How does a small protein hold on to a surface where nonpolar side chains sit among acidic ones? It has to cover the greasy patches without stranding carboxylates or backbone groups away from water and without a partner. That is the problem posed by this largely helical site on a CdiI immunity protein domain-containing protein from Streptomycetaceae.

The target sequence, which may be one domain of that protein, is: MTPAYSSLTRALADALVDVAWFIDGADDEQMDPDDAVKALEGIGATLGRLSHDQRSELLGVLGAMAEAEGDAVRREFLSAFPGTSDFSMSDRLSREVQRQT

The starting minibinder, 88 residues long, is: SEERERLKRAAREALIKLYAEYGSKITYPQFRREVLRILGIGEDEEISEETARLMIRMYKAFKNILRKEPGLSLDEVIEKAFEEVFNQ

The predicted pose of the binder on its target:
């Protein structure tokens, strides 16, 4: 028997992104705005608590998902979702002095 | 409050910049990232639940008004969105 995903982490990331994608795109007729706010806030708070190593693992998974994504808008969402590009730029800026040698 | 006014100015700047680049295809992660960048808040810094809630509300109101009232200018959409969020 062959699992559908290469890893549990990839499967959970796919599910998380699908939910976040729906919430991001939902208008107030599709989803109560207060519920959307709570859901997005909760996702951000949970991901903000990841360790450095856990965040790095997630960013790798999201990067692979973005490379495989055929839809340009969704690819951009993945690239910015919880800071794949933002984390990399923030990390570069935080360590700019150390890196500039 | 001063905090809320600073947040409003950062959000306005973020929406103007992102709209110029992406039009109506802005996503919440892009908005959040840009607002935090303008505020000088790092990825590792905690933001209050209230700040996070306000950012999401501003974003959703902006997208909703942009879709529902295509005749408004960008400035008008932003002003109306912020009125919905902060004048409640």
């Amino acid at each position: 028997m062959t699992p559908a995903y290469s890893s549990l982490t990839r499967a959970l990331a796919d599910a998380l992104v699908d939910v976040a994608w729906f919430i991001d795109g939902a208008d107030d007729e599709q989803m109560d705005p207060d519920d959307a706010v709570k859901a997005l806030e909760g996702i951000g708070a949970t991901l903000g608590r990841l360790s450095h190593d856990q965040r790095s693992e997630l960013l790798g998974v999201l990067g692979a998902m973005a490379e495989a994504e055929g839809d340009a808008v969704r690819r951009e969402f993945l690239s910015a979702f919880p800071g794949t590009s933002d984390f990399s730029m923030s990390d570069r800026l935080s360590r700019e002095v150390q890196r500039q040698t | 409050s001063e905090e809320r006014e600073r947040l409003k100015r950062a959000a306005r700047e973020a929406l103007i910049k992102l709209y110029a680049e992406y039009g109506s295809k802005i996503t919440y992660p892009q908005f959040r990232r840009e607002v935090l960048r303008i505020l000088g808040i790092g990825e590792d810094e905690e933001i209050s639940e209230e700040t996070a809630r306000l950012m999401i509300r501003m974003y959703k109101a902006f997208k909703n008004i942009l879709r529902k009232e295509p005749g408004l200018s960008l400035d008008e959409v932003i002003e109306k969105a912020f009125e919905e969020v902060f004048n409640q």

Every structure and binding effect here is predicted, and none is measured. Each design is compared with the template, meaning the best design so far, beginning with the starting sequence.

Binder Ala52, in helix 3, rests against target Glu41. After the Ala52Asn substitution, does binding go down?

Yes, predicted binding falls sharply, and the binder has no reliable placement on the target. Asparagine is larger and more polar than alanine and less suited to a helix, so either crowding or a less stable helix could be responsible.

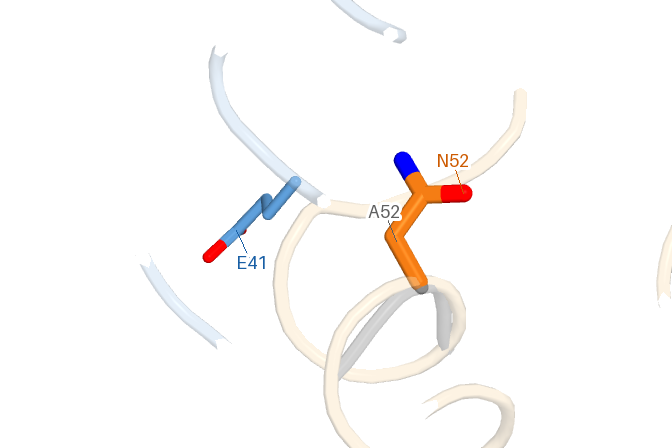
Ala52Asn is overlaid on the template's pose beside target Glu41, with the old side chain gray, the new one orange and the target blue. Throughout, dashed lines are the polar contacts of just the one model drawn; the discussion ignores those that don't recur across predictions.

Binder Lys60, also in helix 3, hydrogen-bonds to the backbone of target Ile23, Asp24 and Ala26. Would Lys60Arg compromise the binder's hold?

Yes, the hold is predicted to weaken, with no dependable pose. The positive charge is preserved, which suggests that shape matters: lysine's compact ammonium group may suit this cluster of carbonyls better than arginine's broad, flat tip.

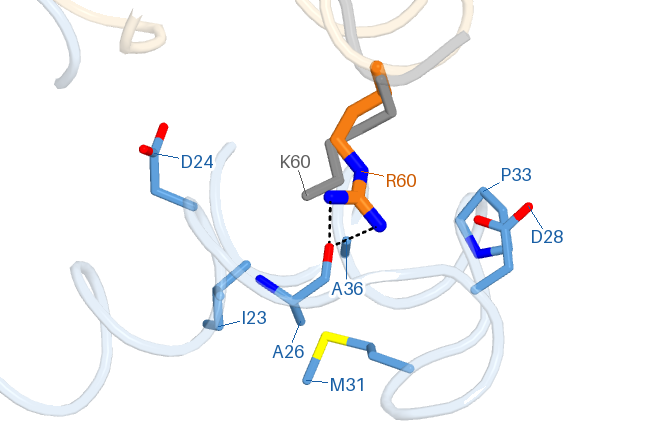
Lys60Arg is shown with target residues including Ile23, Asp24 and Ala26.

Binder Thr27, in a loop, touches target Phe77, while binder Ile56 lies on target Val37 and Leu40 and binder Lys60 engages the target backbone. Do Thr27His, Ile56Val and Lys60Leu together tend to improve or spoil binding?

They tend to spoil predicted binding, and the new contacts are uncertain. Leucine's side chain cannot donate hydrogen bonds, and valine offers less nonpolar surface than isoleucine, but the loss cannot be assigned to any one substitution.

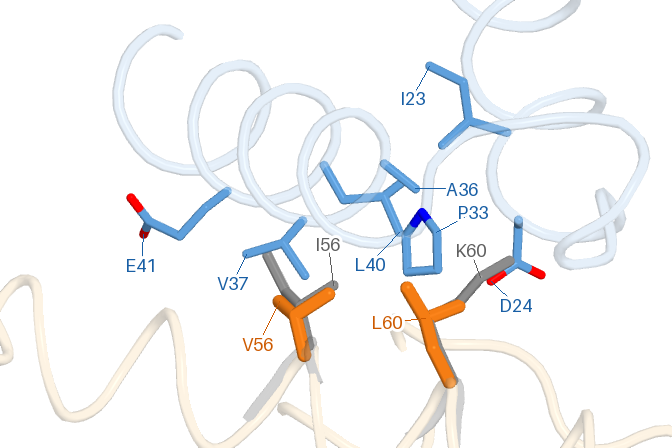
Lys60Leu and Ile56Val are shown near target Ile23, Asp24, Val37 and Leu40.

Binder Asn64, in helix 3, only grazes target Asp27 and Asp28. In which direction does Asn64Lys push binding?

Nowhere much: predicted binding stays put, and the substitution is not kept. Lys64 does form a salt bridge with target Asp28, but the attraction may do little more than repay the cost of displacing water and restraining a flexible side chain.

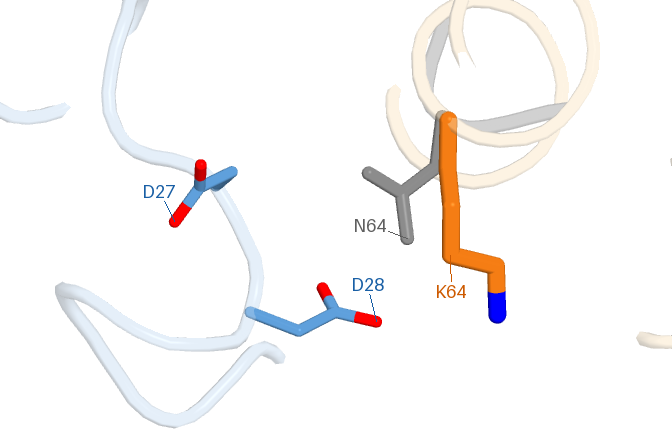
Asn64Lys is shown beside target Asp27 and Asp28.

Binder Tyr59, in helix 3, hydrogen-bonds to target Asp24. Does the Tyr59Phe design retain, exceed or fall short of the template's binding?

It is predicted to fall short, and no convincing pose emerges. Phenylalanine keeps the ring and lacks only the hydroxyl, so the bond from that hydroxyl to the aspartate is probably valuable.

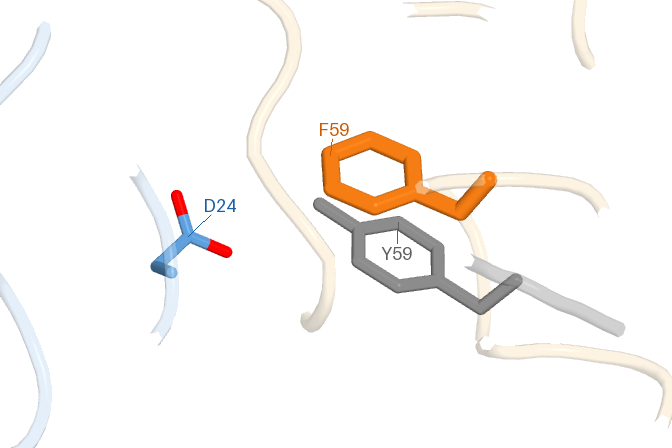
Tyr59Phe is shown beside target Asp24.

Binder Lys25, in the loop after helix 1, leans on target Val73. What's the verdict on Lys25Phe?

Unfavourable, with weaker predicted binding and an uncertain placement. A ring might seem a natural partner for valine, but acidic target residues surround this one, and a flexible, positively charged chain may suit the neighbourhood better.

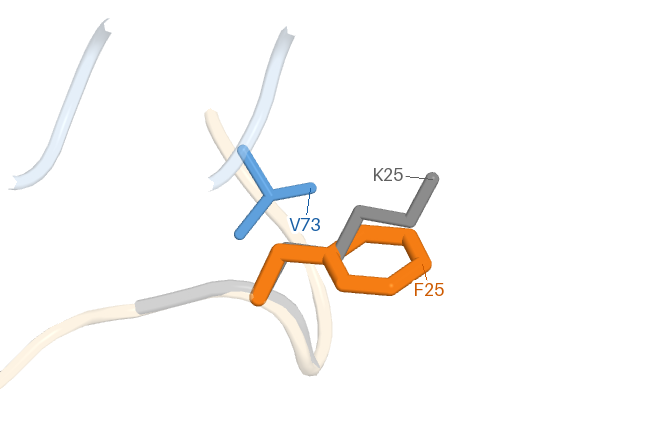
Lys25Phe is overlaid on the template's pose near target Val73.

Binder Lys25, Thr27 and Ala52 touch target Val73, Phe77 and Glu41, respectively. After Lys25Arg, Thr27Ser and Ala52Glu, does binding go down?

Yes, computed binding drops, leaving no trustworthy contacts to inspect. Glu52 would bring a negative charge close to target Glu41, and Ser27 lacks threonine's methyl group. Either could hurt, but this design does not separate the three effects.

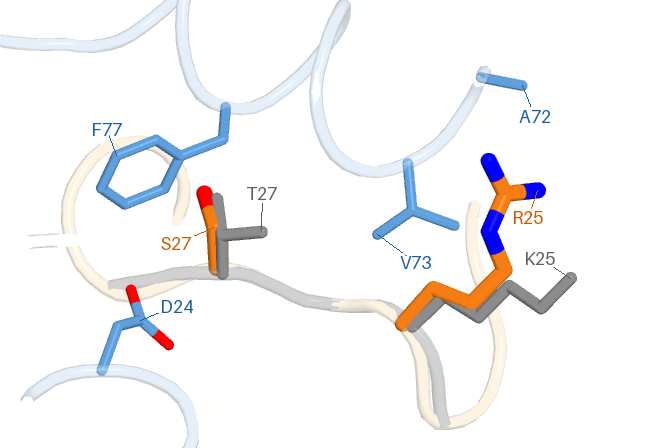
Lys25Arg and Thr27Ser are overlaid on the template's pose near target Val73 and Phe77.

Binder Arg33, in helix 2, lies against target Ala80. Would Arg33Ile compromise the hold?

Unlikely, since the modelled hold stays about the same, and the template keeps its arginine. The pose shifts, yet Ile33 still meets target Ala80. This suggests that a nonpolar contact can serve here without the charge.

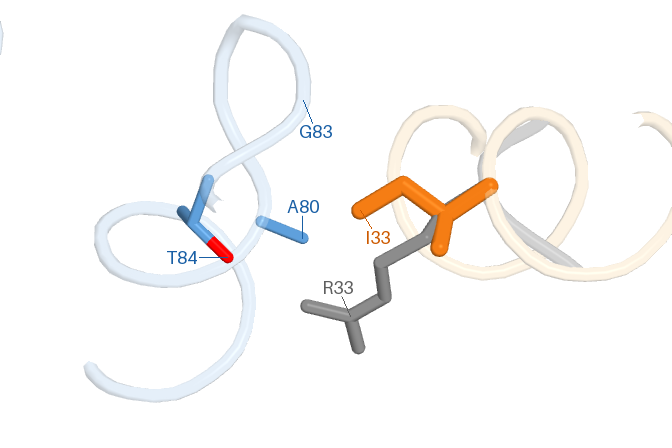
Arg33Ile is shown near target Ala80, Gly83 and Thr84, with the template overlaid on the new pose.

Starting again from binder Arg33 and its contact with target Ala80, does Arg33Ser tend to improve or spoil binding?

It is expected to spoil it, and the pose becomes doubtful. Arginine's stem and isoleucine both offer hydrocarbon to the target alanine, whereas serine is probably too short and polar to do the same.

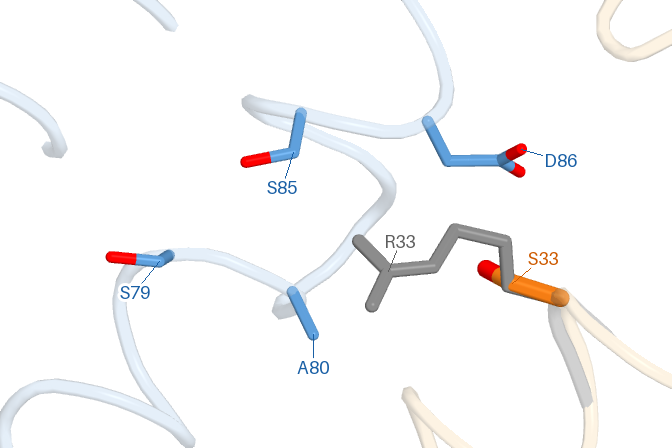
Arg33Ser is overlaid on the template's pose near target Ser79, Ala80, Ser85 and Asp86.

Binder Lys25 still rests on target Val73 in the template. In which direction does Lys25Arg alone push binding?

Upward, by prediction, and this design becomes the template. Arg25 keeps the Val73 contact, while binder Ile56 gains one with target Pro33 and binder Arg67 loses its salt bridge to target Asp27. These changes do not clearly explain the gain, though arginine preserves the long, charged chain that phenylalanine lacks. The earlier loss with Lys25Arg now appears to stem from one or both of its companions, Thr27Ser and Ala52Glu.

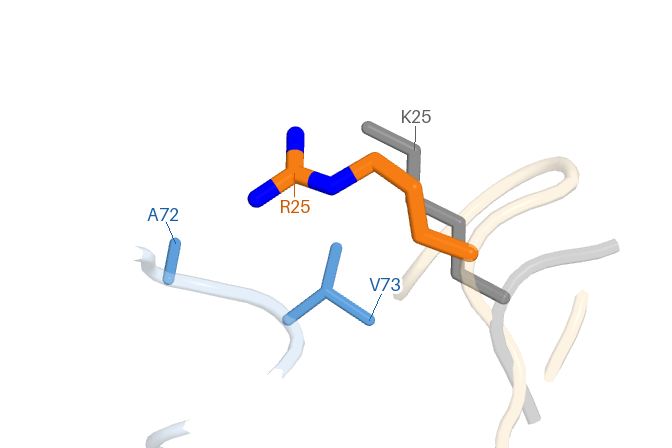
Lys25Arg is shown beside target Ala72 and Val73.

Binder Arg57, in helix 3, forms a salt bridge with target Asp34. Does Arg57Lys retain, exceed or fall short of the template's binding?

Its computed binding falls short. Lys57 only brushes target Asp34 and Val37, perhaps because of its shorter reach, and the binder shifts. Binder Arg33 and Arg53 gain salt bridges to target Glu76 and Glu41, respectively, but binder Arg32 loses its own to Glu41. Binder Tyr22 and Tyr28 also lose packing, and binder Glu49 approaches the like charge of target Glu41, so the cost may be spread across the interface.

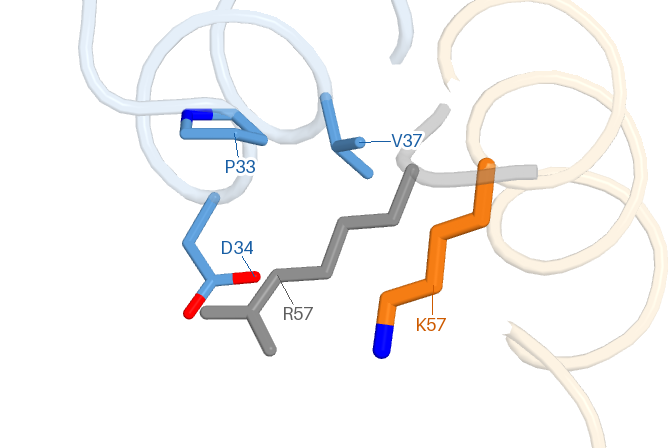
Arg57Lys is shown with target Pro33, Asp34 and Val37.

Binder Thr27 sits just before helix 2, against target Phe77. What's the verdict on Thr27Pro?

Strongly unfavourable, with much weaker predicted binding and no credible pose. Proline removes both the hydroxyl and the backbone NH and restricts the chain's geometry, which may distort the turn into the helix.

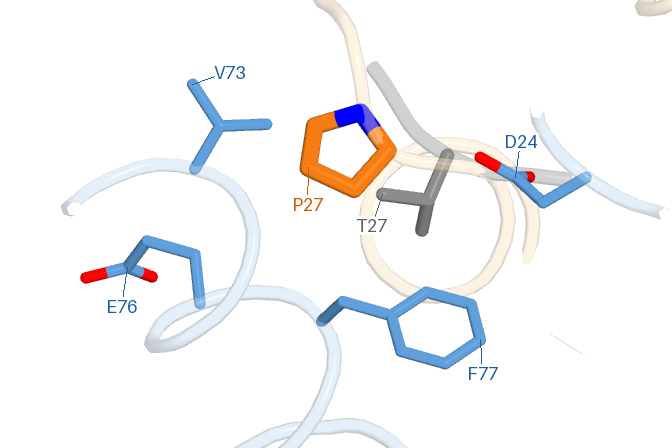
Thr27Pro is shown with target Asp24, Val73, Glu76 and Phe77.

In helix 2, binder Tyr28 touches target Leu40 and hydrogen-bonds through its backbone to target Asp24, while binder Gln30 skims target Glu76 and Ala80. Binder Asp44, in a loop, has no lasting contact. After Tyr28Ala, Gln30Val and Asp44Glu, does binding go down?

No, predicted binding rises greatly, and all three substitutions enter the template. Ala28 keeps the backbone bond, Val30 settles against target Glu76, and Glu44 reaches target Phe87 and Asp91. In the shifted pose, binder Pro29 gains contact with target Phe81 and binder Arg33 pairs with target Glu76. Target Glu41, however, loses its contacts with binder Arg32 and Ala52 and has binder Glu49 nearby, and binder Arg33 gives up a hydrogen bond to target Thr84. Removing the bulky tyrosine may let helix 2 seat better, but the credit belongs to the combination.

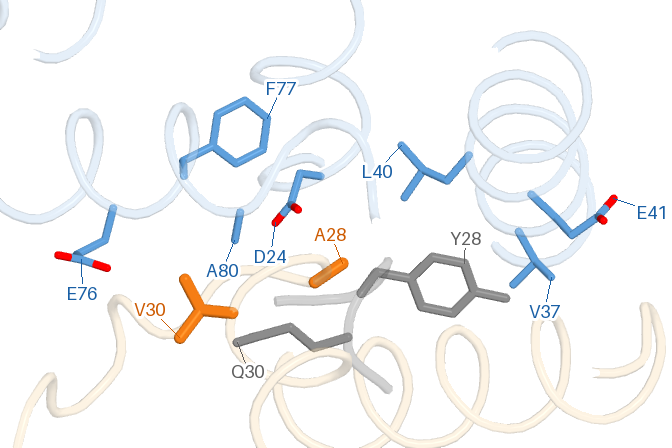
Tyr28Ala and Gln30Val are shown near target Asp24, Leu40, Glu76 and Ala80.

Binder Thr27 still touches target Phe77 in this new template. Would Thr27Pro compromise the hold here?

Yes, the predicted hold is much weaker. Pro27 contacts both target Val73 and Phe77, but elsewhere binder Arg33 leaves target Ala80, binder Glu43 leaves target Ser85, and binder Tyr59 loses a hydrogen bond to the backbone of target Asp24. A large loss in both templates suggests that proline's backbone constraint outweighs any local packing.

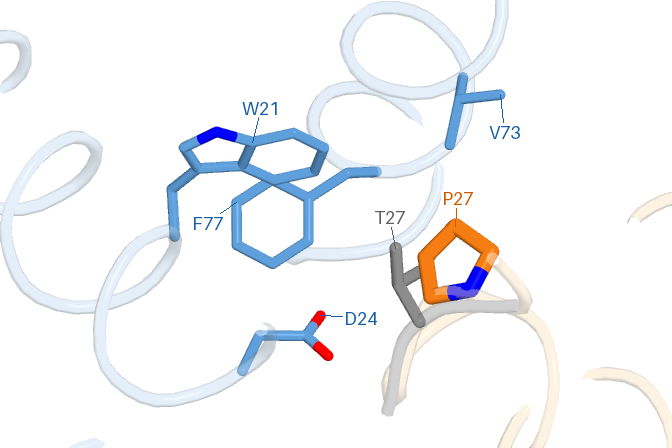
Thr27Pro is shown with target Trp21, Asp24, Val73 and Phe77.

Binder Ile56, in helix 3, nestles against target Val37, Leu40 and Glu41. Does Ile56Leu tend to improve or spoil binding?

It tends to improve modelled binding, and it joins the template. Leu56 has the same partners, so the contacts alone do not explain the gain. Leucine branches farther from the backbone, which may fit this patch better, and it is generally more at home in a helix.

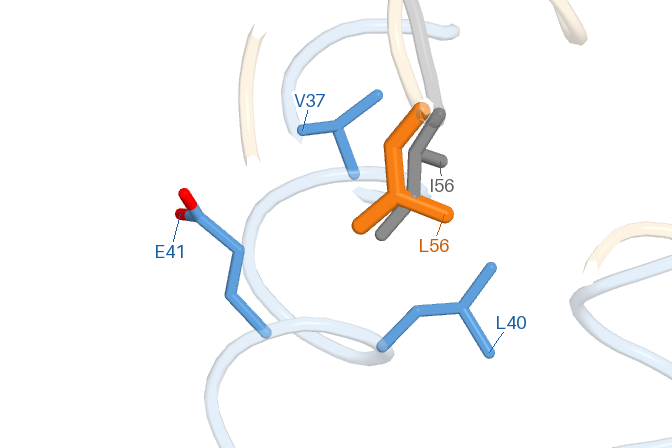
Ile56Leu is shown with target Val37, Leu40 and Glu41.

Binder Tyr22, in helix 1, lies against target Glu76. In which direction does Tyr22Asn push binding?

Neither way to any clear degree in the prediction, so the tyrosine stays. Asn22 has no persistent partner on the target, while binder Lys60 picks up target Val37 and binder Arg67 loses a salt bridge to target Asp28. The ring's contact seems dispensable.

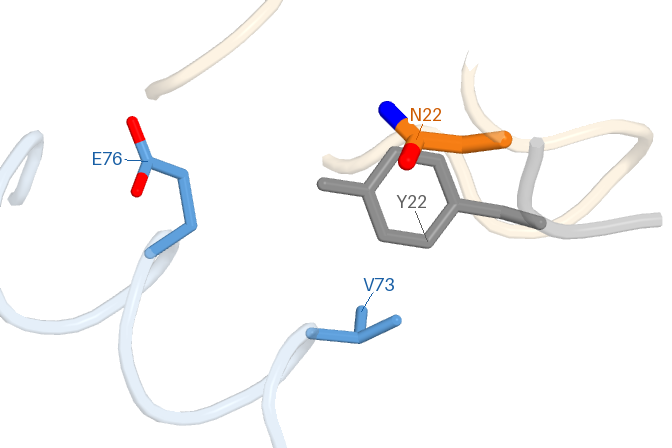
Tyr22Asn is shown near target Val73 and Glu76.

Binder Pro29, early in helix 2, fits among target Phe77, Ala80, Phe81 and Thr84. Does Pro29Ala retain, exceed or fall short of the template's binding?

It is predicted to fall far short. Ala29 keeps target Phe77 and Ala80 but no longer reaches Phe81 or Thr84. Proline's ring probably fills this mostly nonpolar patch, and its rigidity is easily accommodated in the first turn of a helix.

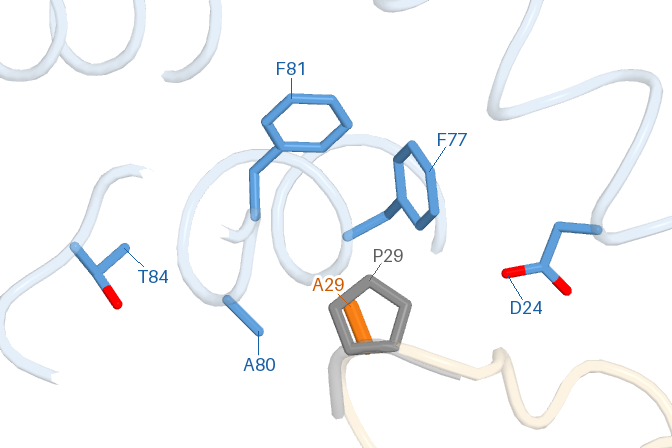
Pro29Ala is shown near target Phe77, Ala80, Phe81 and Thr84.

Binder Glu46, in a loop, has no regular partner on the target. Binder Leu56 covers target Val37, Leu40 and Glu41, and binder Lys60 bonds to the backbone of target Ile23, Asp24 and Ala26. What's the verdict on Glu46Ser, Leu56Ser and Lys60Arg together?

Very unfavourable, with far weaker computed binding. Ser46 touches target Ser88, and Arg60 keeps the backbone bonds while adding target Pro33, Ala36 and Val37, but Ser56 retains only Val37. Binder Arg57 also leaves target Val37, and binder Arg67 loses its bridge to target Asp28. Lost nonpolar packing at position 56 is a plausible cause, though Lys60Arg alone also hurts the starting design and their shares cannot be separated.

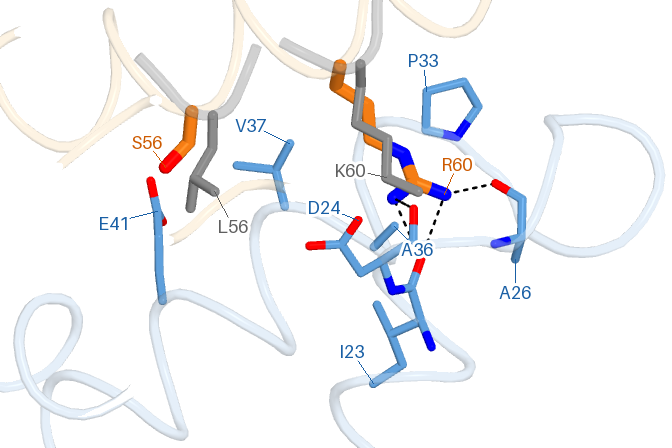
Lys60Arg and Leu56Ser are shown near target Ile23, Asp24, Ala26, Val37 and Glu41.

Binder Glu45, in the loop before helix 3, makes no sustained contact with the target. After Glu45Asp, does binding go down?

No, predicted binding stays about level, and the template is unchanged. Asp45 finds no steady partner either, so shortening this side chain while keeping its charge probably matters little.

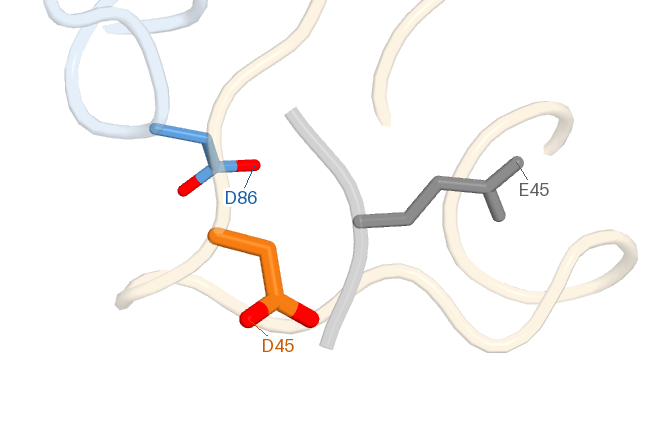
Glu45Asp is shown with target Asp86, with the template overlaid on the new pose.

Which design is best overall?

It is the one carrying Lys25Arg, Tyr28Ala, Gln30Val, Asp44Glu and Ile56Leu. Its interface is modelled with confidence, and it is predicted to bind far better than the starting design.

Its sequence is: SEERERLKRAAREALIKLYAEYGSRITAPVFRREVLRILGIGEEEEISEETARLMLRMYKAFKNILRKEPGLSLDEVIEKAFEEVFNQ

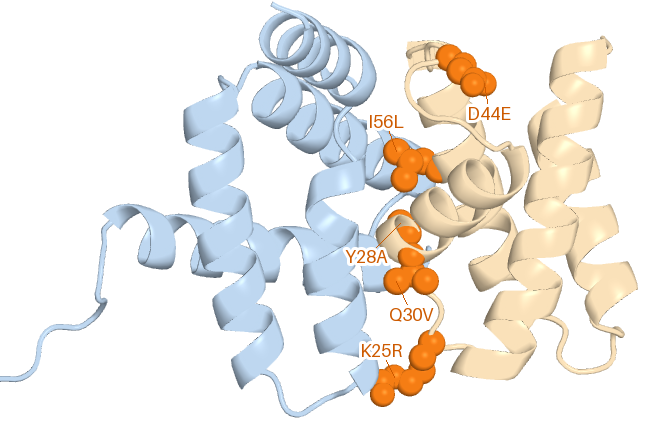
The final complex is shown with the target pale blue, the binder pale orange and the side chains that differ from the start as orange spheres.

What does this target want from a binder?

The predictions favour closely fitted nonpolar side chains on two patches: binder Pro29 against target Phe77, Ala80, Phe81 and Thr84, and binder Leu56 against target Val37 and Leu40. Near the first patch, they favour keeping binder Thr27 and some hydrocarbon length at position 33, where arginine and isoleucine both serve. Binder Ala28, Val30 and Glu44 are favoured as a set.

Among polar contacts, they favour the hydroxyl of binder Tyr59 for target Asp24 and binder Lys60 for the neighbouring backbone. Arginine is preferred to lysine at binder positions 25 and 57, and in the final model Arg25 pairs with target Asp71. Binder Arg67 and Lys68 meet the target's acidic loop at Asp27 and Asp28, where an extra lysine at binder position 64 brings no clear gain.

The predictions argue against proline at binder position 27, alanine at 29, serine at 33, asparagine at 52 and phenylalanine at 25 or 59, and less directly against a small polar residue at 56. They also caution against treating lysine and arginine as interchangeable, since the preferred one changes from position to position.